The target was a phage tail assembly protein from Brevundimonas.

Target sequence: MSDDAQTAEKKRLTVNVPLDTAIMRGKQEIKSLTLRKPKGGALSGVKTVDLLNLDLVAASKVVPRISSPRITAQEFLDMEAEDCVAVAGEVAAFLLQKRQKVEHGLEA

Starting antibody Fv, with each chain numbered sequentially: VH: QVQLQESGAGLVKPSETLSLTCGVAGGSIRDYAWSWIRQPPGKGLEWIGEIISGEVTNYNPSLKSRVTISVDTSKSQFSLKLSSVTAADTAVYYCARLIWGYLLPGEDDYWGQGTLVTVSS VL: DIQMTQSPSILSASVGDRVTITCRASQSVDDGLAWYQQKPGKAPTLVIYDASNLQSGVPSRFSGTESGTEFTLTISSLQPDDFATYYCQQDFSHPYTFGQGTKLEIK

Here is the predicted structure of the unmutated complex.
Amino acid sequence: MSDDAQTAEKKRLTVNVPLDTAIMRGKQEIKSLTLRKPKGGALSGVKTVDLLNLDLVAASKVVPRISSPRITAQEFLDMEAEDCVAVAGEVAAFLLQKRQKVEHGLEA
Amino acid sequence: QVQLQESGAGLVKPSETLSLTCGVAGGSIRDYAWSWIRQPPGKGLEWIGEIISGEVTNYNPSLKSRVTISVDTSKSQFSLKLSSVTAADTAVYYCARLIWGYLLPGEDDYWGQGTLVTVSS
Amino acid sequence: DIQMTQSPSILSASVGDRVTITCRASQSVDDGLAWYQQKPGKAPTLVIYDASNLQSGVPSRFSGTESGTEFTLTISSLQPDDFATYYCQQDFSHPYTFGQGTKLEIK
Repeated sequence: MSDDAQTAEKKRLTVNVPLDTAIMRGKQEIKSLTLRKPKGGALSGVKTVDLLNLDLVAASKVVPRISSPRITAQEFLDMEAEDCVAVAGEVAAFLLQKRQKVEHGLEA
Repeated sequence: QVQLQESGAGLVKPSETLSLTCGVAGGSIRDYAWSWIRQPPGKGLEWIGEIISGEVTNYNPSLKSRVTISVDTSKSQFSLKLSSVTAADTAVYYCARLIWGYLLPGEDDYWGQGTLVTVSS
Repeated sequence: DIQMTQSPSILSASVGDRVTITCRASQSVDDGLAWYQQKPGKAPTLVIYDASNLQSGVPSRFSGTESGTEFTLTISSLQPDDFATYYCQQDFSHPYTFGQGTKLEIK
């Protein structure tokens, strides 16, 4: 019976963010962004306090590093403000999911 | 180290459904992007599609009406079904976990060895 | 779809040569371009990611550069292990697409 052995899967590693207004890339529409949880290297050159405060310039540097499909910093900044804030909010949420240390042995 | 291995029938009759499974060892399947890529003999690579976080699918439009990619988290597997196959679907099929976004230290592509599927009467 | 056009299709070279393979995208892919090496009967292996970054474990004789929509893979001094087929792939826009490949052969 599985139980506490799965605690390492509690953190969210991805999030899908629907956009109210699609990013237009030629004829293609990008209607949502799927973000992966950034590791520390994805935050290089960006202050975490700025990300936590939803600074859109800071978010515009990180989002291209973690988005599927990829988008550019300019594409992010050209989004409607409510979509920018929604995406930046999910980046900040990734930074806030530090979990408590859990010392599980692999005992029965 | 994540390891991937394709399995399924190597011979499929025209008009039937090609069905492959990729077993994933050494990592969680739920929270990554898992892809199928194919390569006709002597030809180049074609991205078939991916499933992200077990929920979001992105398919190559050239195949979209015939493709289903799904995840079975209990078996640590993801699968490909390609319906209504023809000889043009004969290829080596690879499963993969491809890089997503910028590569960071410690991140790698992982590819299966590939499996040949022949569509023949 | 973004088309990726590789040249040349076949490249004959000798050990020690400097070789260059190019890949042109039909529209901007930013730096979302990878180079793969594939030997017969094996899966592709990543050489360069994000246009210019060398993958871990790949010899430093490999390098990638970009100019607009044109991307270049360079091997500065060809070694016997480098004879293979090379593919570029864009991962900027769905569907992800590969170049047709460049077969690098011993002269």

All structures and outcomes described here were computed predictions, and none was confirmed by experiment.

## Trial 1: light F92E

The edit light F92E, in CDR-L3, was predicted to impair binding relative to the starting design. Light F92 had rested against target R25, R70 and T72, and its backbone had formed a hydrogen bond to R25. With glutamate there, the binder could not be placed on the target with confidence. An acid might seem suited to the neighbouring arginines, but the broad aromatic face probably offered packing that charge could not replace. The starting design remained the current lead.

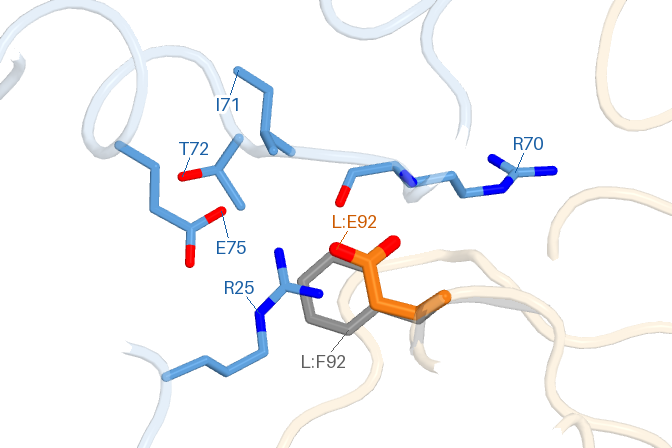
Light F92E laid onto the earlier pose, with the old side chain in gray, the new one in orange, and target R25, R70, I71, T72 and E75 in blue. Each close-up shows one of several predicted models, with close polar atoms joined by dashes; the text counts only contacts that most of the models share.

## Trial 2: light F92D

Light F92D was expected to hurt binding severely. Again no reliable pose emerged, so the new contacts were unknown. Aspartate is shorter than glutamate and has even less nonpolar surface to lay against target R25, R70 and T72, which may explain the larger penalty. Phenylalanine was retained.

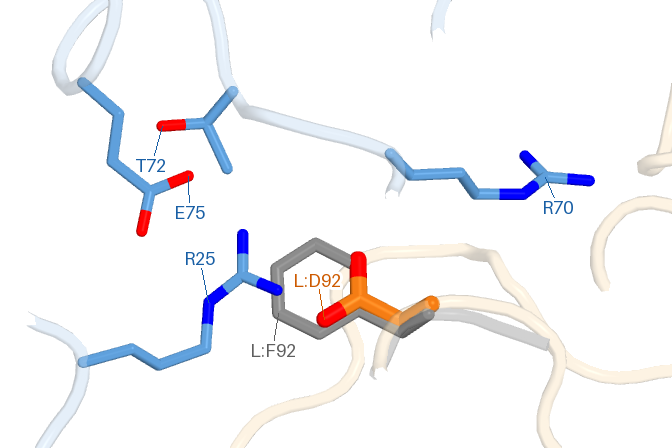
Light F92D superimposed on the earlier pose, beside target R25, R70, T72 and E75.

## Trial 3: light G32D

In CDR-L1, light G32D was predicted to impair binding greatly. The glycine had only grazed target R70, and the variant's position on the target was uncertain. Because R70 already formed salt bridges with light D31, D50 and D91, another carboxylate plausibly crowded a site that was well supplied with negative charge. The edit was discarded.

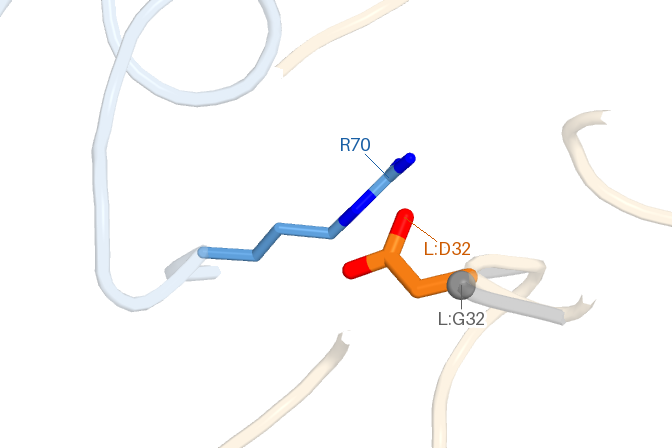
Light G32D laid onto the earlier pose, with target R70.

## Trial 4: heavy L104E

Heavy L104E, in CDR-H3, was predicted to improve binding. The leucine had lain against target K39 and the helical residues G41 and A42, whereas the glutamate packed against K39 alone. An acidic side chain may have suited the surroundings of this lysine better than a hydrophobic one, although no salt bridge was seen. This variant became the current lead.

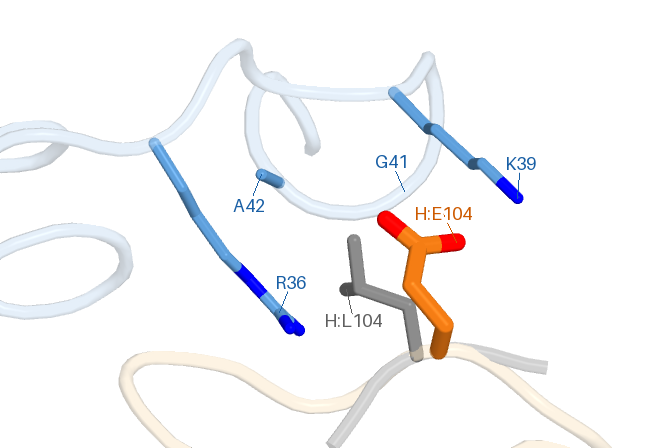
Heavy L104E with target R36, K39, G41 and A42.

## Trial 5: heavy Y102R and L103M

Together, the CDR-H3 edits heavy Y102R and L103M were expected to help binding. Like the tyrosine, heavy R102 made backbone hydrogen bonds to target R36 and R65 and packed against R65, but it gave up contact with A42 and brought a positive charge near target R70. Heavy M103 brushed target R36, where the leucine had made no consistent contact. The backbone of heavy G101 also regained a hydrogen bond to target R70 that had been present in the starting design.

A better seating of the loop may have outweighed the charge repulsion, but neither edit could be credited alone. Both were carried forward, joining heavy E104 in the current lead.

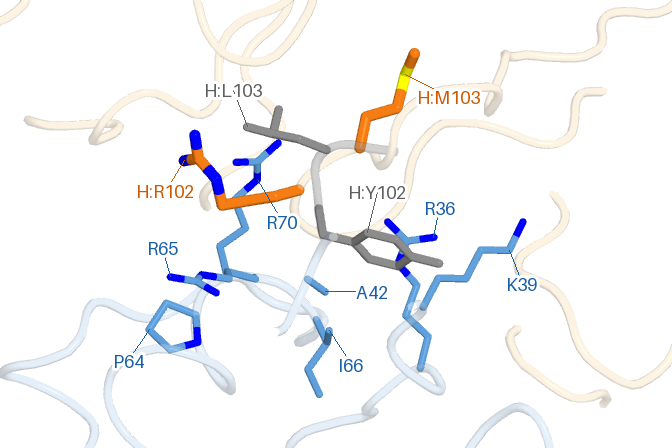
Heavy Y102R and L103M with target R36, K39, A42, P64, R65, I66 and R70.

## Trial 6: heavy R102E

The charge reversal heavy R102E was predicted to impair binding. Glutamate preserved the backbone hydrogen bonds to target R36 and R65, as well as the packing against R65, and it removed the like charge beside target R70. The contacts therefore did not explain the result, which showed that relieving an apparent repulsion need not be favored. Arginine stayed in the current lead.

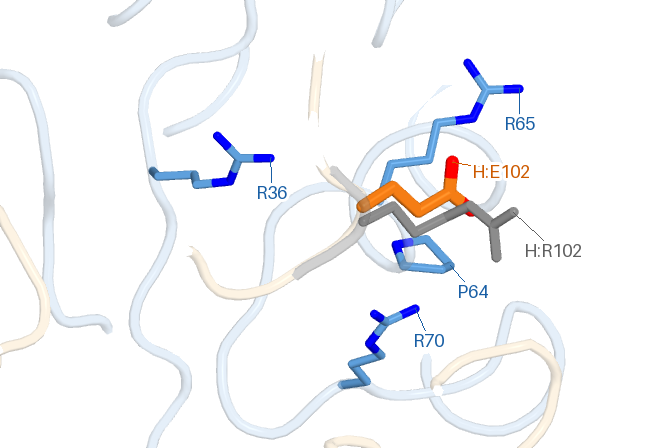
Heavy R102E beside target R36, P64, R65 and R70.

## Trial 7: light H94A

Light H94A, in CDR-L3, was expected to hurt binding substantially. The histidine had packed against target P69 and made a backbone hydrogen bond to target Q28, while alanine kept only a glancing contact with Q28. Heavy R102 also ceased to lie close to target R70. The imidazole ring probably both covered the proline and helped position the backbone of its own loop, roles that a methyl group could not fill. The edit was not kept.

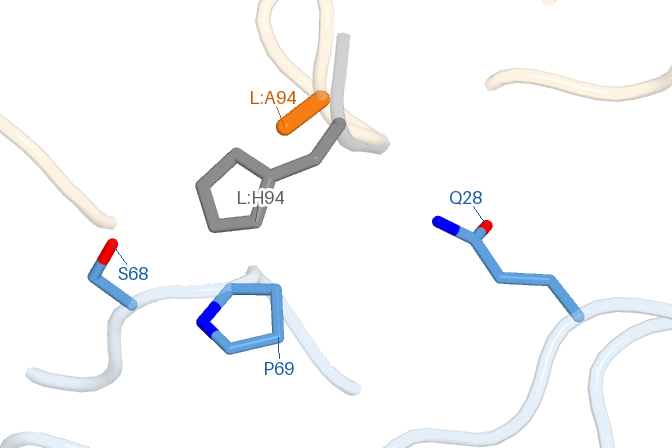
Light H94A with target Q28, S68 and P69.

## Trial 8: heavy S53Y and G101R

Heavy S53Y in CDR-H2, combined with heavy G101R in CDR-H3, was predicted to impair binding severely. The tyrosine exchanged the serine's hydrogen bond to target T14 for packing against L13, T14 and R36. The arginine found no stable partner, and the glycine's backbone hydrogen bond to target R70 disappeared.

The binder also shifted on the target. Heavy E55 gained a hydrogen bond to target T14, heavy V56 moved from target N16 to T34, and heavy D31 and I52 lost their packing against target L13 and T34, respectively. Added bulk at either small residue could have forced this movement, and the trial did not distinguish between them. The current lead was unchanged.

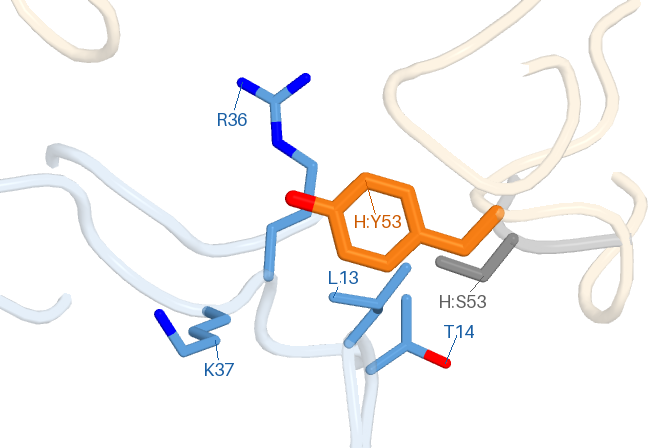
Heavy S53Y, with the old binder laid onto the new pose, near target L13, T14, R36 and K37.

## Trial 9: heavy R102D and light G32N

Pairing heavy R102D with light G32N was expected to hurt binding greatly. Heavy D102 behaved much as glutamate had, keeping the backbone bonds and the packing against target R65 without placing a like charge near R70. Light N32 packed against target R70 and hydrogen-bonded to it, where glycine had scarcely reached it. However, R70 lost its salt bridge with light D31 and its packing with light F92. The asparagine may thus have displaced more valuable interactions, although the acid at heavy 102 could also have contributed. Both edits were dropped.

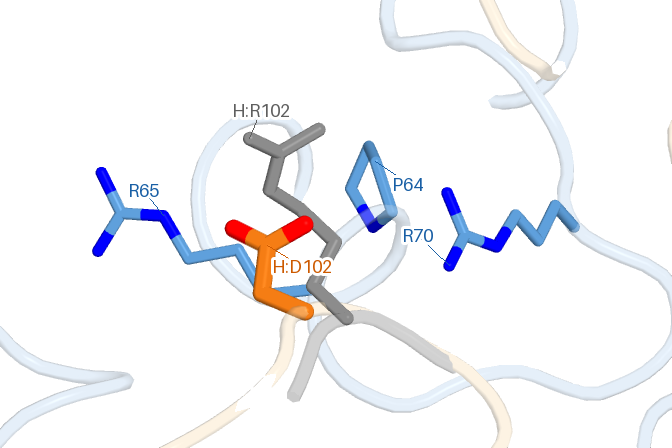
Heavy R102D with target P64, R65 and R70.

## Trial 10: heavy I52K and V56N

The CDR-H2 edits heavy I52K and V56N were predicted to impair binding. The isoleucine and valine had rested on the target strand residues T34 and N16, respectively. Lysine kept the T34 contact and added a hydrogen bond to target S68, while asparagine hydrogen-bonded to N16 and T34. Heavy W100 also gained a hydrogen bond to the backbone of target I66. Polar groups must shed water to enter an interface, and the new bonds may not have repaid that cost. The hydrophobic pair was retained.

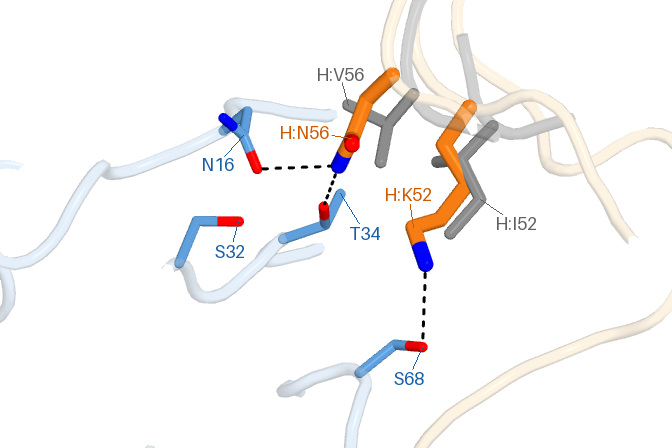
Heavy I52K and V56N with target N16, S32, T34 and S68.

## Trial 11: heavy S28D and Y32S

Heavy S28D and Y32S, both in CDR-H1, left predicted binding essentially unchanged. Heavy D28 formed a salt bridge with target K10, where serine had made no lasting contact, and heavy S32 lost the tyrosine's faint contact with target L13. Either both changes mattered little or their effects cancelled. Neither was carried forward.

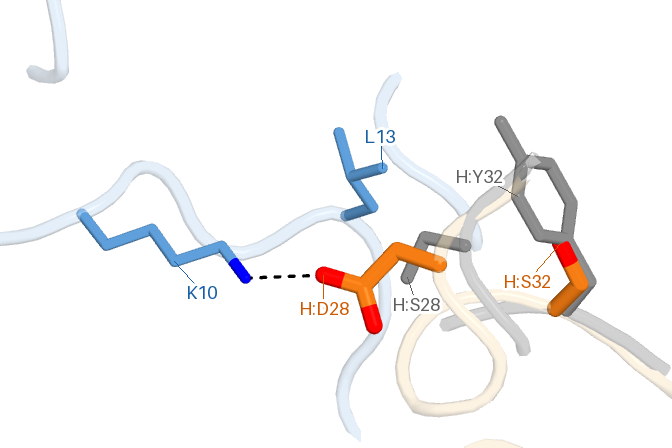
Heavy S28D and Y32S with target K10 and L13.

## Trial 12: light G32E

Light G32E was expected to hurt binding severely. Unlike glycine, the glutamate packed against target R70 and formed a salt bridge with it, but the bridge from light D91 to R70 was lost. Farther away, heavy W100 gained hydrogen bonds to the backbones of target T34 and I66 while losing its packing against L35, and heavy Y32 settled against target L13.

Every variant with a side chain at light 32, whether acidic or neutral, had fared much worse. This suggested that glycine left room for target R70 to meet its other partners. The current lead kept the glycine.

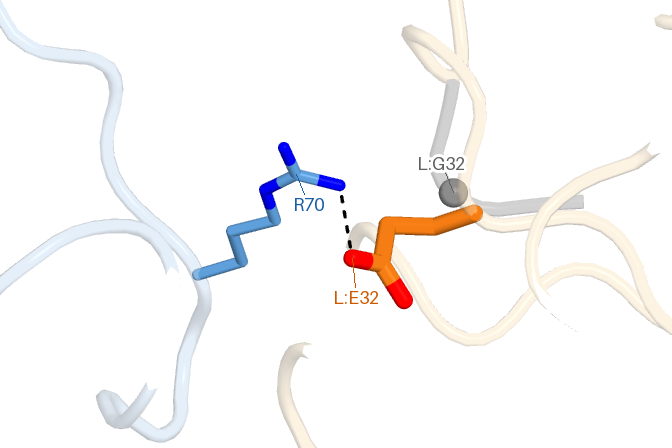
Light G32E beside target R70.

## Trial 13: heavy V56L and light F92S

Heavy V56L together with light F92S was predicted to impair binding greatly. In CDR-H2, leucine lay against target N16 just as valine had. In CDR-L3, serine maintained the backbone hydrogen bond to target R25 but lost the ring's packing against R25, R70 and T72. The earlier single edits at light 92 made loss of the ring the likelier cause, though a cost from leucine could not be excluded. Neither edit was adopted.

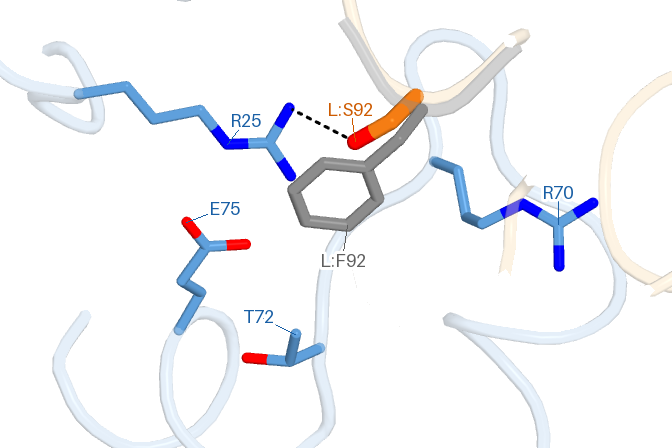
Light F92S with target R25, R70, T72 and E75.

## Trial 14: heavy D31G

In CDR-H1, heavy D31G was predicted to improve binding. The aspartate had packed against target L13, whereas glycine only skimmed L13 and T14. The gains appeared at the adjacent heavy R30, which now lay against target K10 and L13 and hydrogen-bonded to the backbone of K11. Glycine's small size or backbone freedom probably allowed its neighbour to approach this target loop. The variant became the current lead.

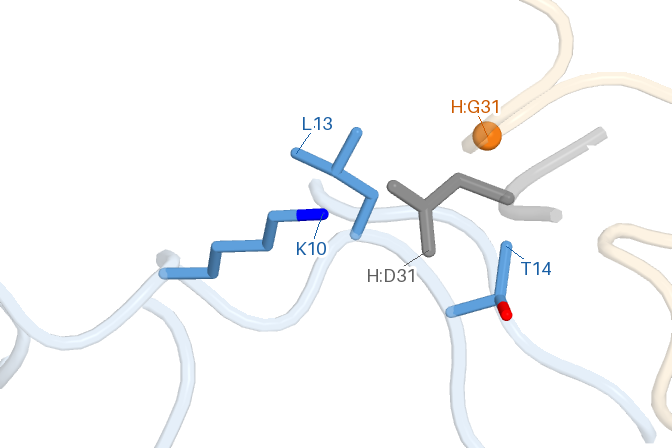
Heavy D31G with target K10, L13 and T14.

## Trial 15: heavy G31I

Heavy G31I was expected to hurt binding. Isoleucine restored direct packing against target L13, but heavy R30 lost its contact with target K10 and its hydrogen bond to the K11 backbone. Both an acidic and a hydrophobic side chain had now ranked below glycine, consistent with this position serving mainly to accommodate heavy R30. Glycine was retained.

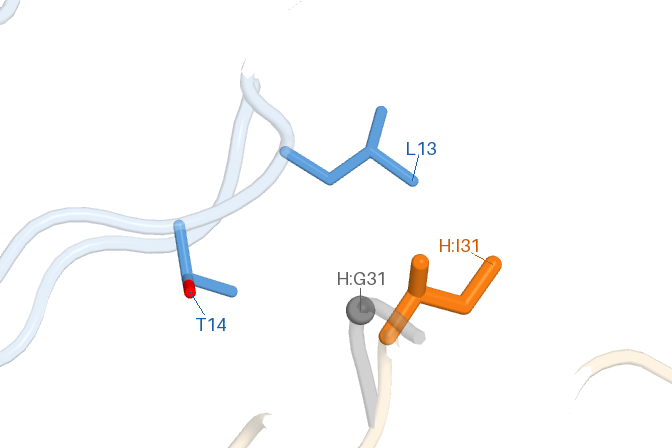
Heavy G31I beside target L13 and T14.

## The final design and the target's preferences

The best design overall came from trial 14 and was predicted to bind far better than the starting design. It carried heavy D31G, Y102R, L103M and L104E, with an unaltered light chain.

Final sequence: VH: QVQLQESGAGLVKPSETLSLTCGVAGGSIRGYAWSWIRQPPGKGLEWIGEIISGEVTNYNPSLKSRVTISVDTSKSQFSLKLSSVTAADTAVYYCARLIWGRMEPGEDDYWGQGTLVTVSS VL: DIQMTQSPSILSASVGDRVTITCRASQSVDDGLAWYQQKPGKAPTLVIYDASNLQSGVPSRFSGTESGTEFTLTISSLQPDDFATYYCQQDFSHPYTFGQGTKLEIK

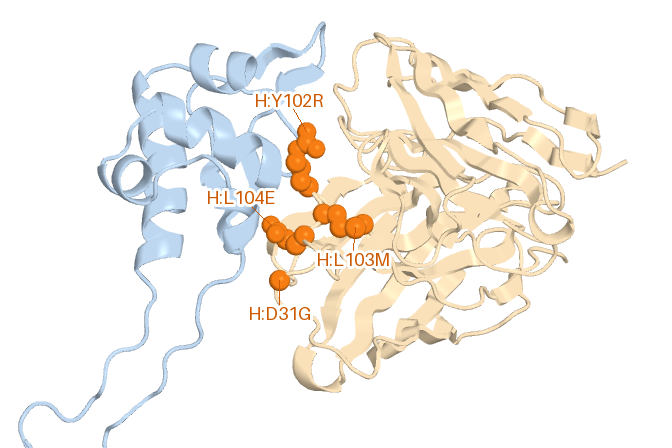
The whole final complex, with the target in pale blue, the binder in pale orange, and side chains that differ from the start as orange spheres.

The final interface was modelled with confidence and centred on the target segment from R65 to T72 and the nearby strands. Target R70 formed salt bridges with light D31, D50 and D91 and a hydrogen bond with the backbone of heavy G101. Heavy W100 lay against target T14, T34, L35, R36, S67 and S68, and heavy E107 paired with R36. The tryptophan and these acids were never edited, so their importance was inferred from contacts alone.

Among the edited positions, the predictions favored rings at light F92 and H94, covering target R25, R70, T72 and P69, and glycine at light 32 and heavy 31, where space appeared more valuable than direct contact. They preferred glutamate to leucine at heavy 104, and arginine to an acid at heavy 102, with heavy M103 supported only in combination. Paired edits gave more tentative support to hydrophobic side chains at heavy 52 and 56 and small residues at heavy 53 and 101. The predictions disfavored removing the CDR-L3 rings, filling the glycine positions, or adding further acids around target R70, even when doing so created a salt bridge or removed an apparent repulsion.